The target is a DUF3775 domain-containing protein from Streptococcus.

Target sequence: MYRNLIKVAKDVVKLANKRDKDRRENKTFKIISLADIQISDEVDLLSKQIVELLMKLNRDEVIALQTIMYLGRENNVEQKSPDEIFFTRFDEVKSSSQDSKEIEVLYMVDKPLGEYLTEGYRILGIKL

Starting minibinder sequence: SAYAMILLVGVKIYKYFHFELGFPKEESIKLTLATMKKKFPEQSKEVNEDTLRELFNGVFERP

The two are predicted to dock like this:
């Protein structure tokens, strides 16, 4: 499961790292009016592109990427195989997931996905 | 995909009302929905307060 998502994960990481860099360099950005929200800047466009990539996945694949994101955020070192680490956490995340695919995607889109997915895959023995 | 995009727009509008302007959560949800329905009526026709409340809680209050 997580091996089949490497291509999508690489694309998401690339977009998220660019977005996170742009946000740091444009930290003084202010929303002056609701018209500004409607008119996409490059950061807003990158978030839309991440959503578009993730929406091509089925719900279980989205939950799998959420699981990998959580592994990278938590960064717990365990004496277990990568498959055991992934499927134990995946079962927990899936059992607590109650929302539609659209909502589950939006829960993760603004997280530090580049950092968390890169580290989550490293824990699973995969360099992105 | 159109539904996911309009919800993403909703997240940005709510962020403006609640975090930038400082309105309470429930007022911000109502203002966000009204704005979405006015600016994007067709895309927002299936959107309601409960959907937005659930979405914004998950986006902003989940770790």
């Amino acid at each position: 499961m997580y091996r089949n998502l490497i291509k999508v994960a690489k694309d998401v990481v690339k977009l998220a790292n660019k977005r996170d860099k742009d946000r740091r360099e444009n930290k003084t950005f202010k929303i002056i009016s609701l018209a500004d929200i409607q008119i996409s800047d490059e950061v807003d466009l990158l978030s839309k592109q991440i959503v578009e990539l993730l929406m091509k996945l089925n719900r279980d694949e989205v939950i799998a990427l959420q699981t990998i994101m959580y592994l990278g955020r938590e960064n717990n070192v365990e004496q277990k195989s990568p498959d055991e680490i992934f499927f134990t956490r995946f079962d927990e995340v899936k059992s607590s997931s109650q929302d539609s695919k659209e909502i589950e995607v939006l829960y993760m889109v603004d997280k530090p996905l580049g950092e968390y997915l890169t580290e989550g895959y490293r824990i699973l023995g995969i360099k992105l | 995909s159109a539904y996911a995009m309009i919800l993403l727009v909703g997240v940005k509008i709510y962020k403006y009302f609640h975090f930038e302007l400082g309105f309470p959560k429930e007022e911000s949800i109502k203002l966000t929905l009204a704005t979405m329905k006015k600016k994007f009526p067709e895309q927002s026709k299936e959107v309601n307060e409960d959907t937005l409340r659930e979405l914004f809680n998950g986006v902003f209050e989940r770790p």

Every structure described here, and every rise, fall or standstill in binding, is computed rather than measured.

The mutation L55→V is predicted to render the binder far more potent than the starting design, which serves as the first reference. In the binder's third helix, leucine rests against target L106, whereas the shorter valine meets target I103. Binder E54 now also touches I103, binder V59 reaches L106, and binder R62 gains a hydrogen bond to target Q66. The smaller side chain probably lets this helix settle more favorably, although the first helix gives up contacts with target E102 and S47. This candidate becomes the reference.

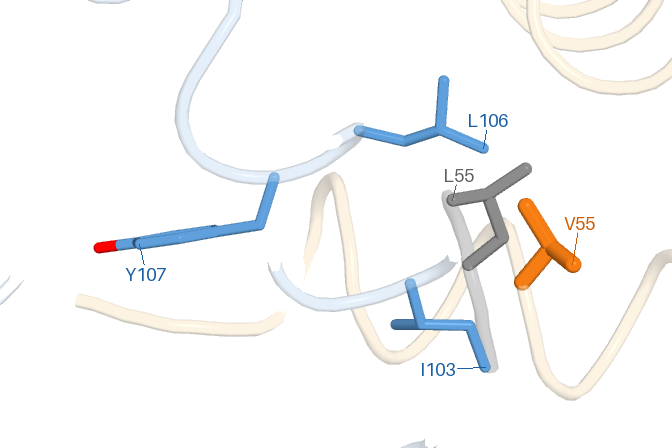
L55→V, with the old side chain in gray, the new one in orange, and target I103, L106 and Y107 in blue. Dashes in these pictures mark polar contacts in a single prediction; only those that persist from model to model count as bonds in the text.

If we introduce V9→I/R62→T, we see much looser predicted binding. In the reference, V9 of the binder's first helix touches target I39, while R62 in its terminal loop forms salt bridges with target D99 and E104, hydrogen-bonds to Q66 and lies against Y107. The candidate cannot be placed reliably on the target. Threonine lacks arginine's reach and charge, a plausible cause, but the pair does not separate the effects of its mutations. Neither is kept.

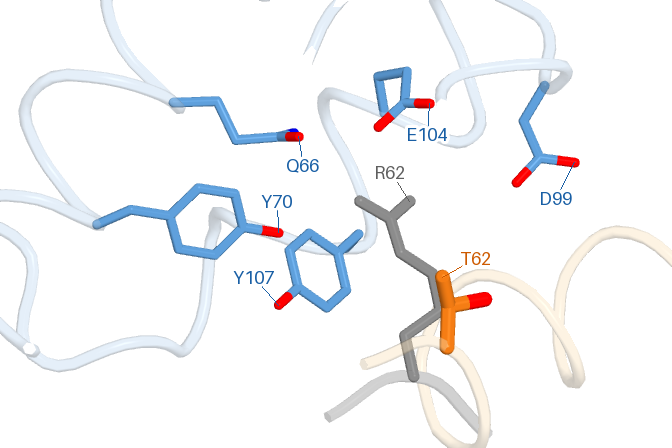
R62→T, laid onto the earlier design's pose, with target Q66, Y70, D99, E104 and Y107.

In silico, E54→R should lower affinity sharply. Binder E54, in the third helix, touches target I103 and sits near the like-charged D99. Arginine turns that apparent repulsion into a salt bridge and adds a backbone hydrogen bond to target Y107. However, binder R62 loses its links to target D99 and Q66, and binder P63 loses its backbone bond to Y107. The new arginine may compete with R62 for the same carboxylate, unsettling the terminal loop. E54 stays.

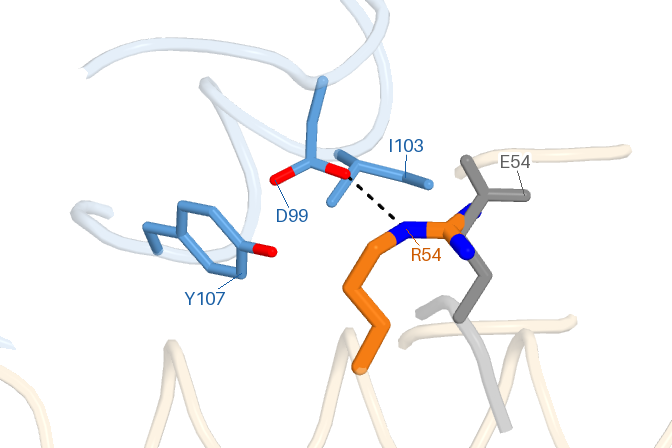
E54→R beside target D99, I103 and Y107.

The P63→W variant, set against the reference, is modelled as a much weaker binder. The terminal proline makes a backbone hydrogen bond to target Y107. Tryptophan bonds instead to target R73 and spreads over Y70, R73 and K111. New backbone bonds form elsewhere, but binder A4, E54 and V59 part from target M55, I103 and L106, respectively. Accommodating the large ring seems to come at the expense of helix packing, and proline is retained.

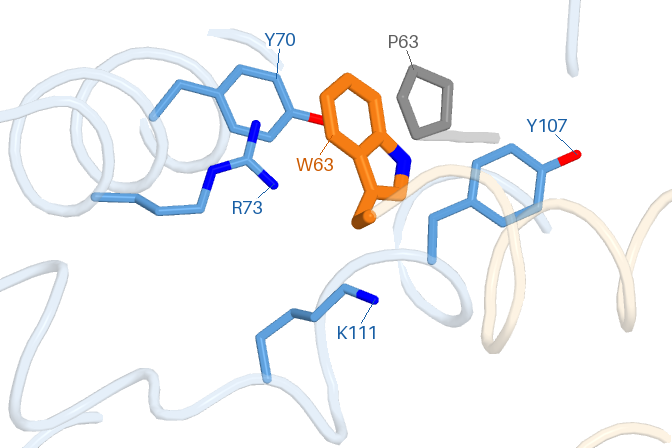
P63→W with target Y70, R73, Y107 and K111.

The predicted binding outcome for L7→S, with the reference as the point of comparison, is a large loss. L7, in the binder's first helix, makes a hydrophobic contact with target L106, which serine scarcely reaches. A small hydroxyl-bearing side chain is probably poor cover for this nonpolar spot. The backbone bond from binder P63 to target Y107 also disappears, and the candidate is set aside.

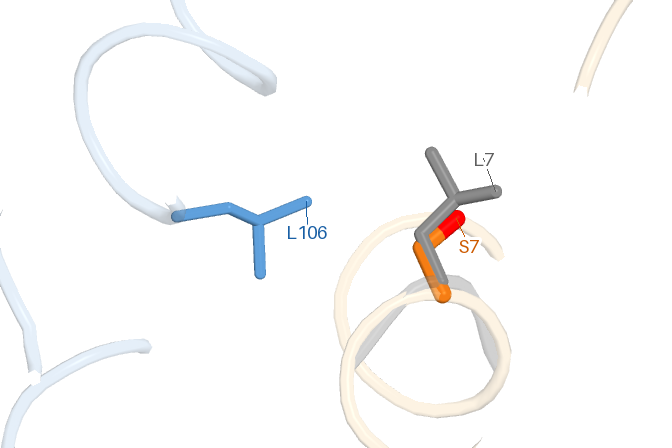
L7→S next to target L106.

Introduced into the binder, R62→A gives a computed affinity that is severely compromised. Alanine has neither the charged group that pairs with target D99 and E104 nor the long chain that lies along Y107, and no dependable bound arrangement emerges. Because this mutation comes alone, it shows that removing the arginine is enough to undermine the modelled complex. The reference stands.

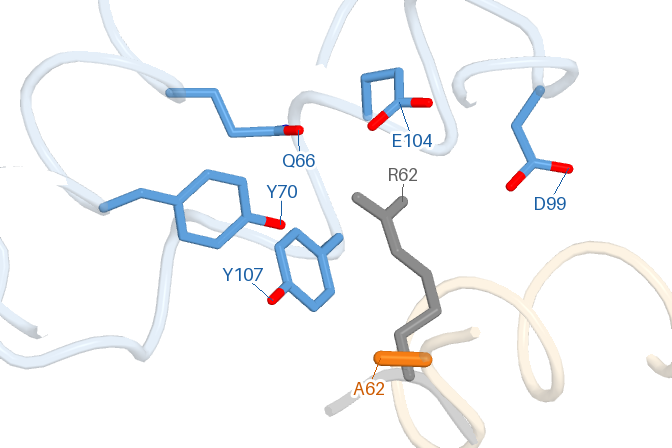
R62→A, superimposed on the earlier design's pose, with target Q66, Y70, D99, E104 and Y107.

A4→T may, by prediction, render the binder less potent than the reference. Alanine in the first helix sits against target M55, and threonine keeps that contact while extending to target L106. Binder K12 gains a salt bridge with target D110, while binder Y16 leaves target L34. These contacts do not readily explain the decline. A larger side chain may fit less comfortably here, and threonine also favors a helix less than alanine does. A4 is kept.

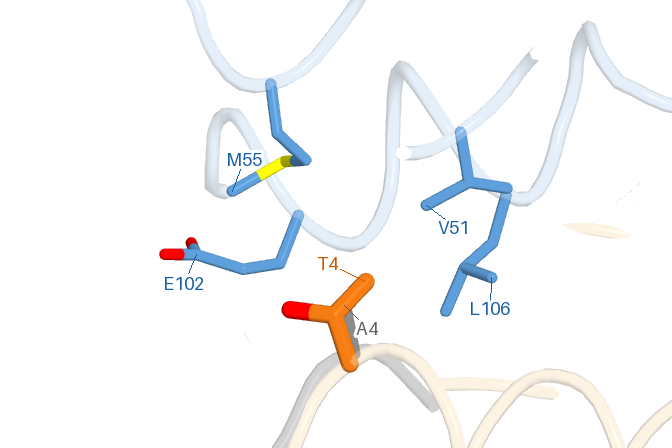
A4→T among target V51, M55, E102 and L106.

If we introduce R62→Y, the expected result is far looser binding. Tyrosine could in principle stack against target Y107 and donate a hydrogen bond, but it cannot replace the salt bridges to target D99 and E104. The candidate's position on the target is uncertain, and it is dropped. Bulk and polarity apparently do not substitute for a positive charge on a flexible chain.

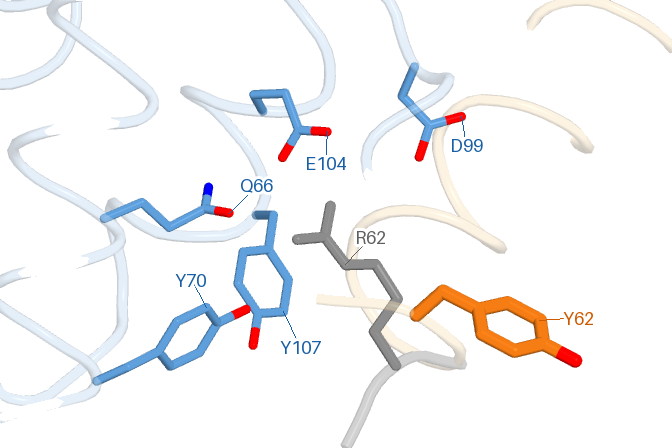
R62→Y, overlaid on the earlier design's pose, with target Q66, Y70, D99, E104 and Y107.

In silico, E54→M should greatly reduce affinity for the target. Methionine removes the like-charge pairing with target D99, touches both D99 and I103, and makes a backbone hydrogen bond to target Y107. Yet, as with arginine at this position, binder R62 loses its bridge to D99 and binder P63 its bond to Y107. Since a neutral residue does this too, competition between positive charges cannot be the whole explanation. Glutamate remains.

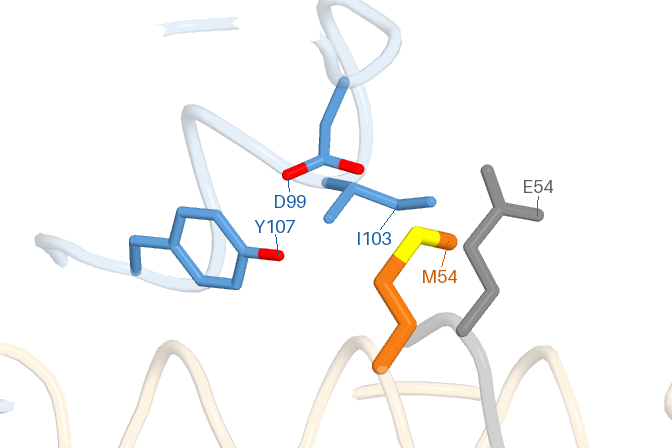
E54→M with target D99, I103 and Y107.

Set against the reference, the A4→R variant is a far weaker binder in the prediction. Arginine preserves the contact with target M55 and reaches E102, though without forming a salt bridge. Meanwhile, binder M5 loses touch with target E52, and binder R62 loses its hydrogen bond to target Q66. Together with the threonine result, this suggests that the start of the first helix sits best with a small residue at position 4. The mutation is discarded.

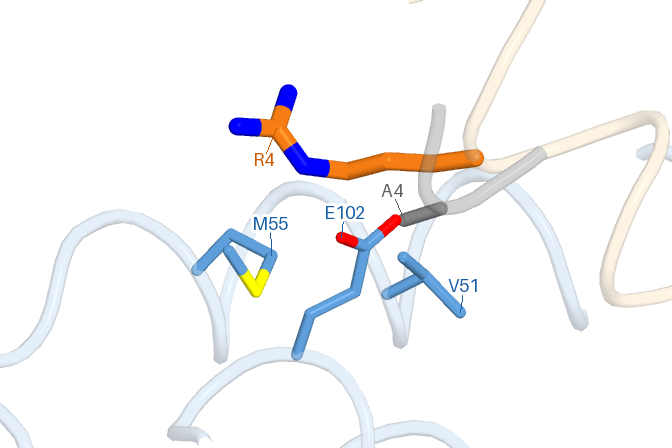
A4→R near target V51, M55 and E102.

For L7→M, the computed binding outcome relative to the reference is a loss. Methionine is hydrophobic, but it only grazes target L106, where leucine makes a steady contact. Binder Y16 also slips off target L34. The penalty is milder than with serine, which suggests that nonpolar character helps at position 7 and that leucine's branched shape helps further. L7 stays.

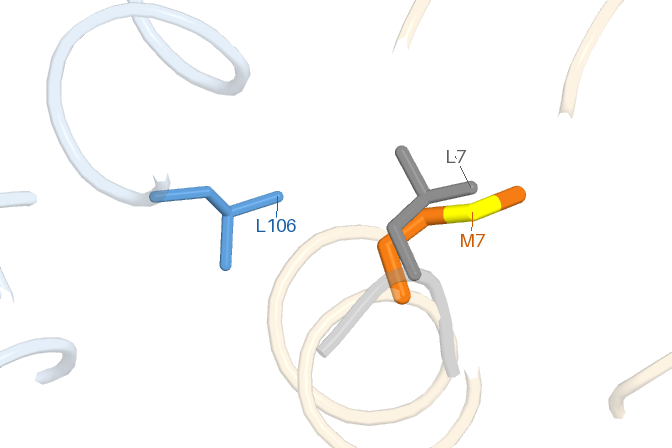
L7→M beside target L106.

Introduced together, A4→H/Y16→A give a reduced predicted affinity. Both lie in the binder's first helix. Histidine keeps the contact with target M55 and adds E102, while position 16 trades target L34 for I37. The binder shifts on the target, bringing its L8 to target V43 and its L21 to I37, and breaking the backbone bond from its P63 to target Y107. The result agrees with a preference for a small residue at position 4, but either mutation could be responsible. Neither is carried forward.

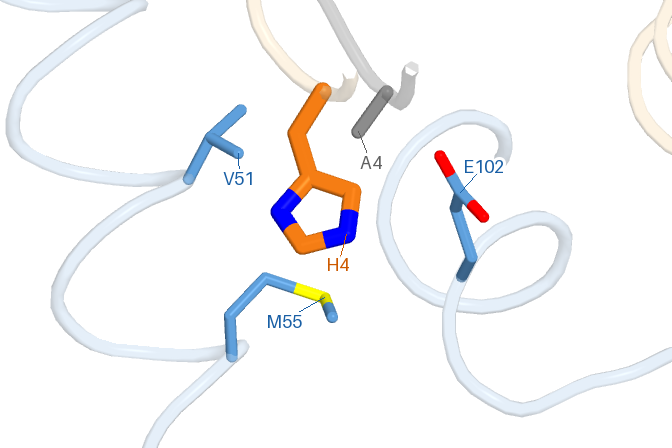
A4→H with target V51, M55 and E102.

E20→D is expected to leave the binder about as potent as the reference. This first-helix position has no lasting contact with the target as either glutamate or aspartate, and its charge is preserved. Binder L8 and V9 pick up target V43, binder K12 meets target E42, and binder Y16 loses target L34, with no evident net effect. The reference is unchanged.

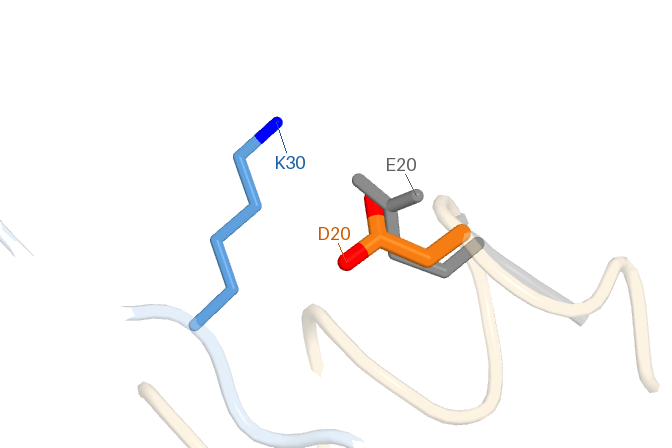
E20→D, shown with target K30.

If we introduce E54→V, the model shows much looser binding. Valine gives up the contact with target I103 and only brushes D99 and Y107. Binder R62 loses target D99 and Q66, and binder P63 again loses its backbone bond to Y107. Positive, flexible nonpolar and branched replacements thus all disturb the terminal loop. Glutamate may help to position that loop, although the contacts do not show how. It is retained.

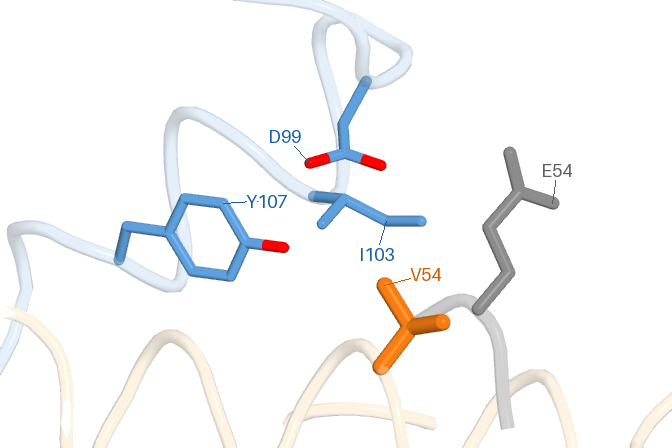
E54→V near target D99, I103 and Y107.

In silico, Y16→K should raise affinity for the target. Tyrosine in the first helix leans on target L34, whereas lysine makes only glancing contact with target I37 and Q38. The added interactions lie elsewhere: binder Y3 meets target E102, binder L8 meets target V51, and binder K12 forms a salt bridge with target D110. The benefit therefore looks indirect, perhaps because a flexible side chain lets the rest of the helix seat better. The candidate, carrying Y16→K/L55→V, becomes the reference.

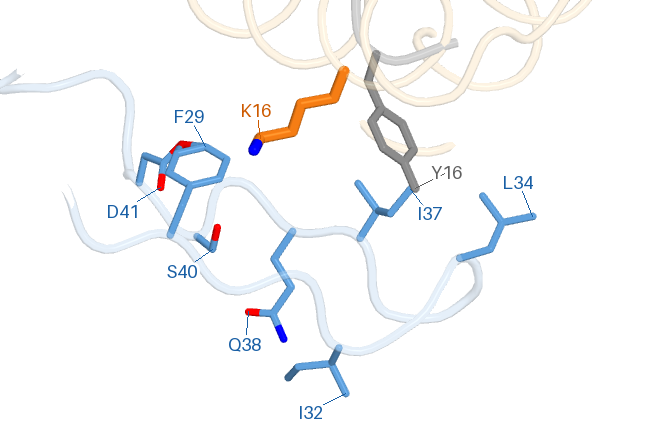
Y16→K with nearby target residues, including L34, I37, Q38 and D41.

The R62→M variant, set against this new reference, is predicted to be a far weaker binder. Methionine resembles arginine's long aliphatic stem and might lie along target Y107, but it offers no charge to target D99 or E104 and no comparable hydrogen bond to Q66. Once more there is no trustworthy binding mode, which points to the guanidinium group as the feature that matters. R62 is kept.

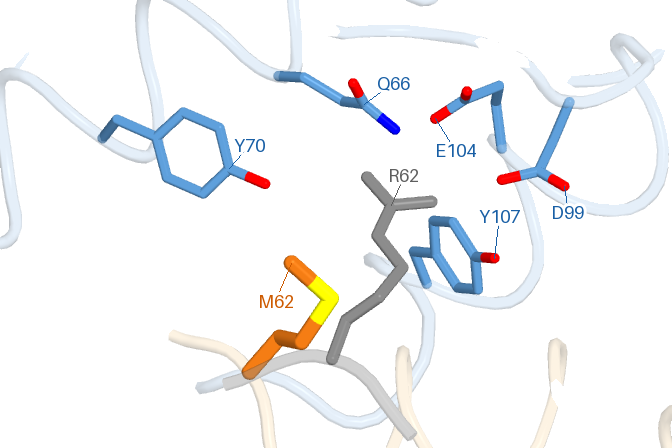
R62→M, placed on the earlier design's pose, with target Q66, Y70, D99, E104 and Y107.

The modelled binding outcome for M5→Q/K12→Q, compared with the reference, is a gain. In the binder's first helix, M5 lies across target K48, V51 and E52. Glutamine gives up V51 but stays against the other two, hydrogen-bonding to E52 and to the backbone of K48. Binder K12 pairs with target D110 but also sits near the positive target R23. Its replacement holds D110 through a hydrogen bond, avoids that repulsion and touches target V43.

Binder K15 takes over the salt bridge to D110, and binder S1 adds a backbone bond to E52, although binder R62 lets go of target Q66. Neutral amides appear to suit these patches of mixed charge, but neither mutation can be credited alone. Both enter the reference.

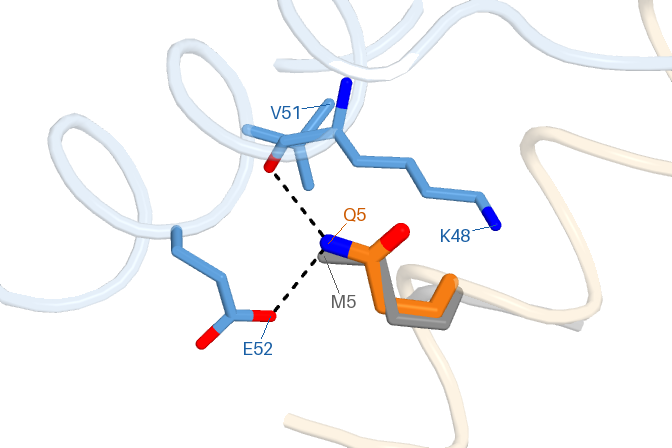
M5→Q with target K48, V51 and E52.

Introduced into that reference, Q5→M/V11→I give a predicted affinity that is heavily compromised. Restoring methionine exchanges the hydrogen bonds to target K48 and E52 for renewed contact with V51. Binder V11, also in the first helix, has no persistent target partner, while isoleucine reaches target L106. Binder L8 loses target V51. Lost hydrogen bonds, crowding near L106, or both could account for the decline, and the pair is rejected.

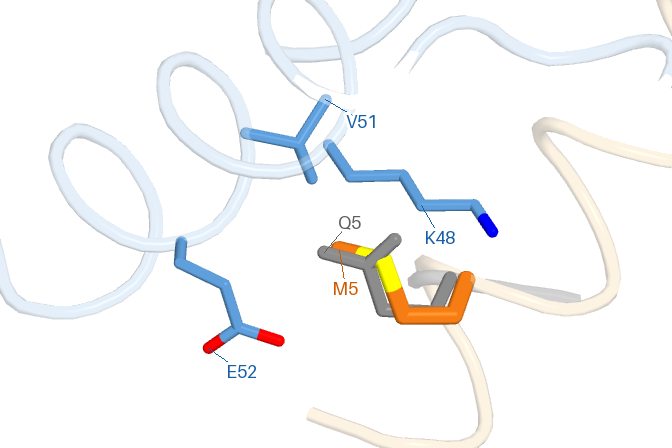
Q5→M beside target K48, V51 and E52.

The best design overall carries M5→Q/K12→Q/Y16→K/L55→V. It is predicted to bind far better than the start, and its interface is modelled with confidence.

Final sequence: SAYAQILLVGVQIYKKFHFELGFPKEESIKLTLATMKKKFPEQSKEVNEDTLREVFNGVFERP

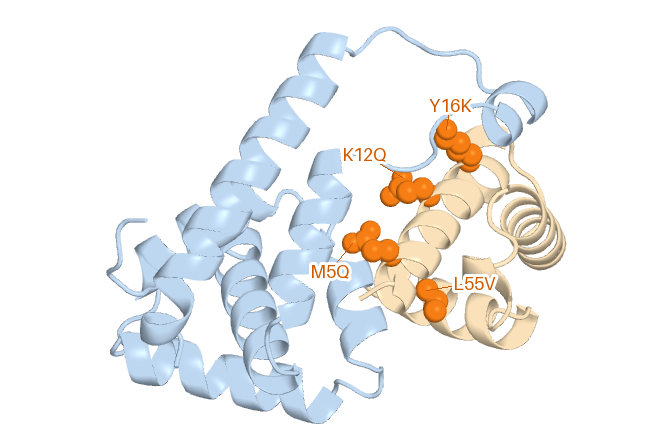
The final complex, with the target in pale blue, the binder in pale orange, and side chains that differ from the start as orange spheres.

The predictions favor a binder that covers the target's nonpolar surface with side chains of closely matched size. In the first helix, this means a small A4 against target M55, a leucine at position 7 against target L106, and binder L8 spanning target V43, V51 and L106. In the third helix, compact V55 suits target I103, with binder V59 on target L106 and Y107. Binder F17, L21 and F23 cover the patch around target L34 and I37, though they, like binder L8 and V59, are untested by mutation.

Among the polar positions, the clearest preference is for arginine at 62, which in the final model bridges to target E104 and lies on Y107. Glutamate is preferred at 54 despite its proximity to target D99. Glutamines at 5 and 12 are favored as a pair, hydrogen-bonding to target K48, E52 and D110, and lysine is favored over tyrosine at 16. Position 20 accepts either acidic residue.

The predictions argue against replacing binder R62, E54 or L7, enlarging A4, putting tryptophan at 63, or combining methionine at 5 with isoleucine at 11. On this target, an added contact or an apparently better charge match is best judged by what happens to the rest of the interface.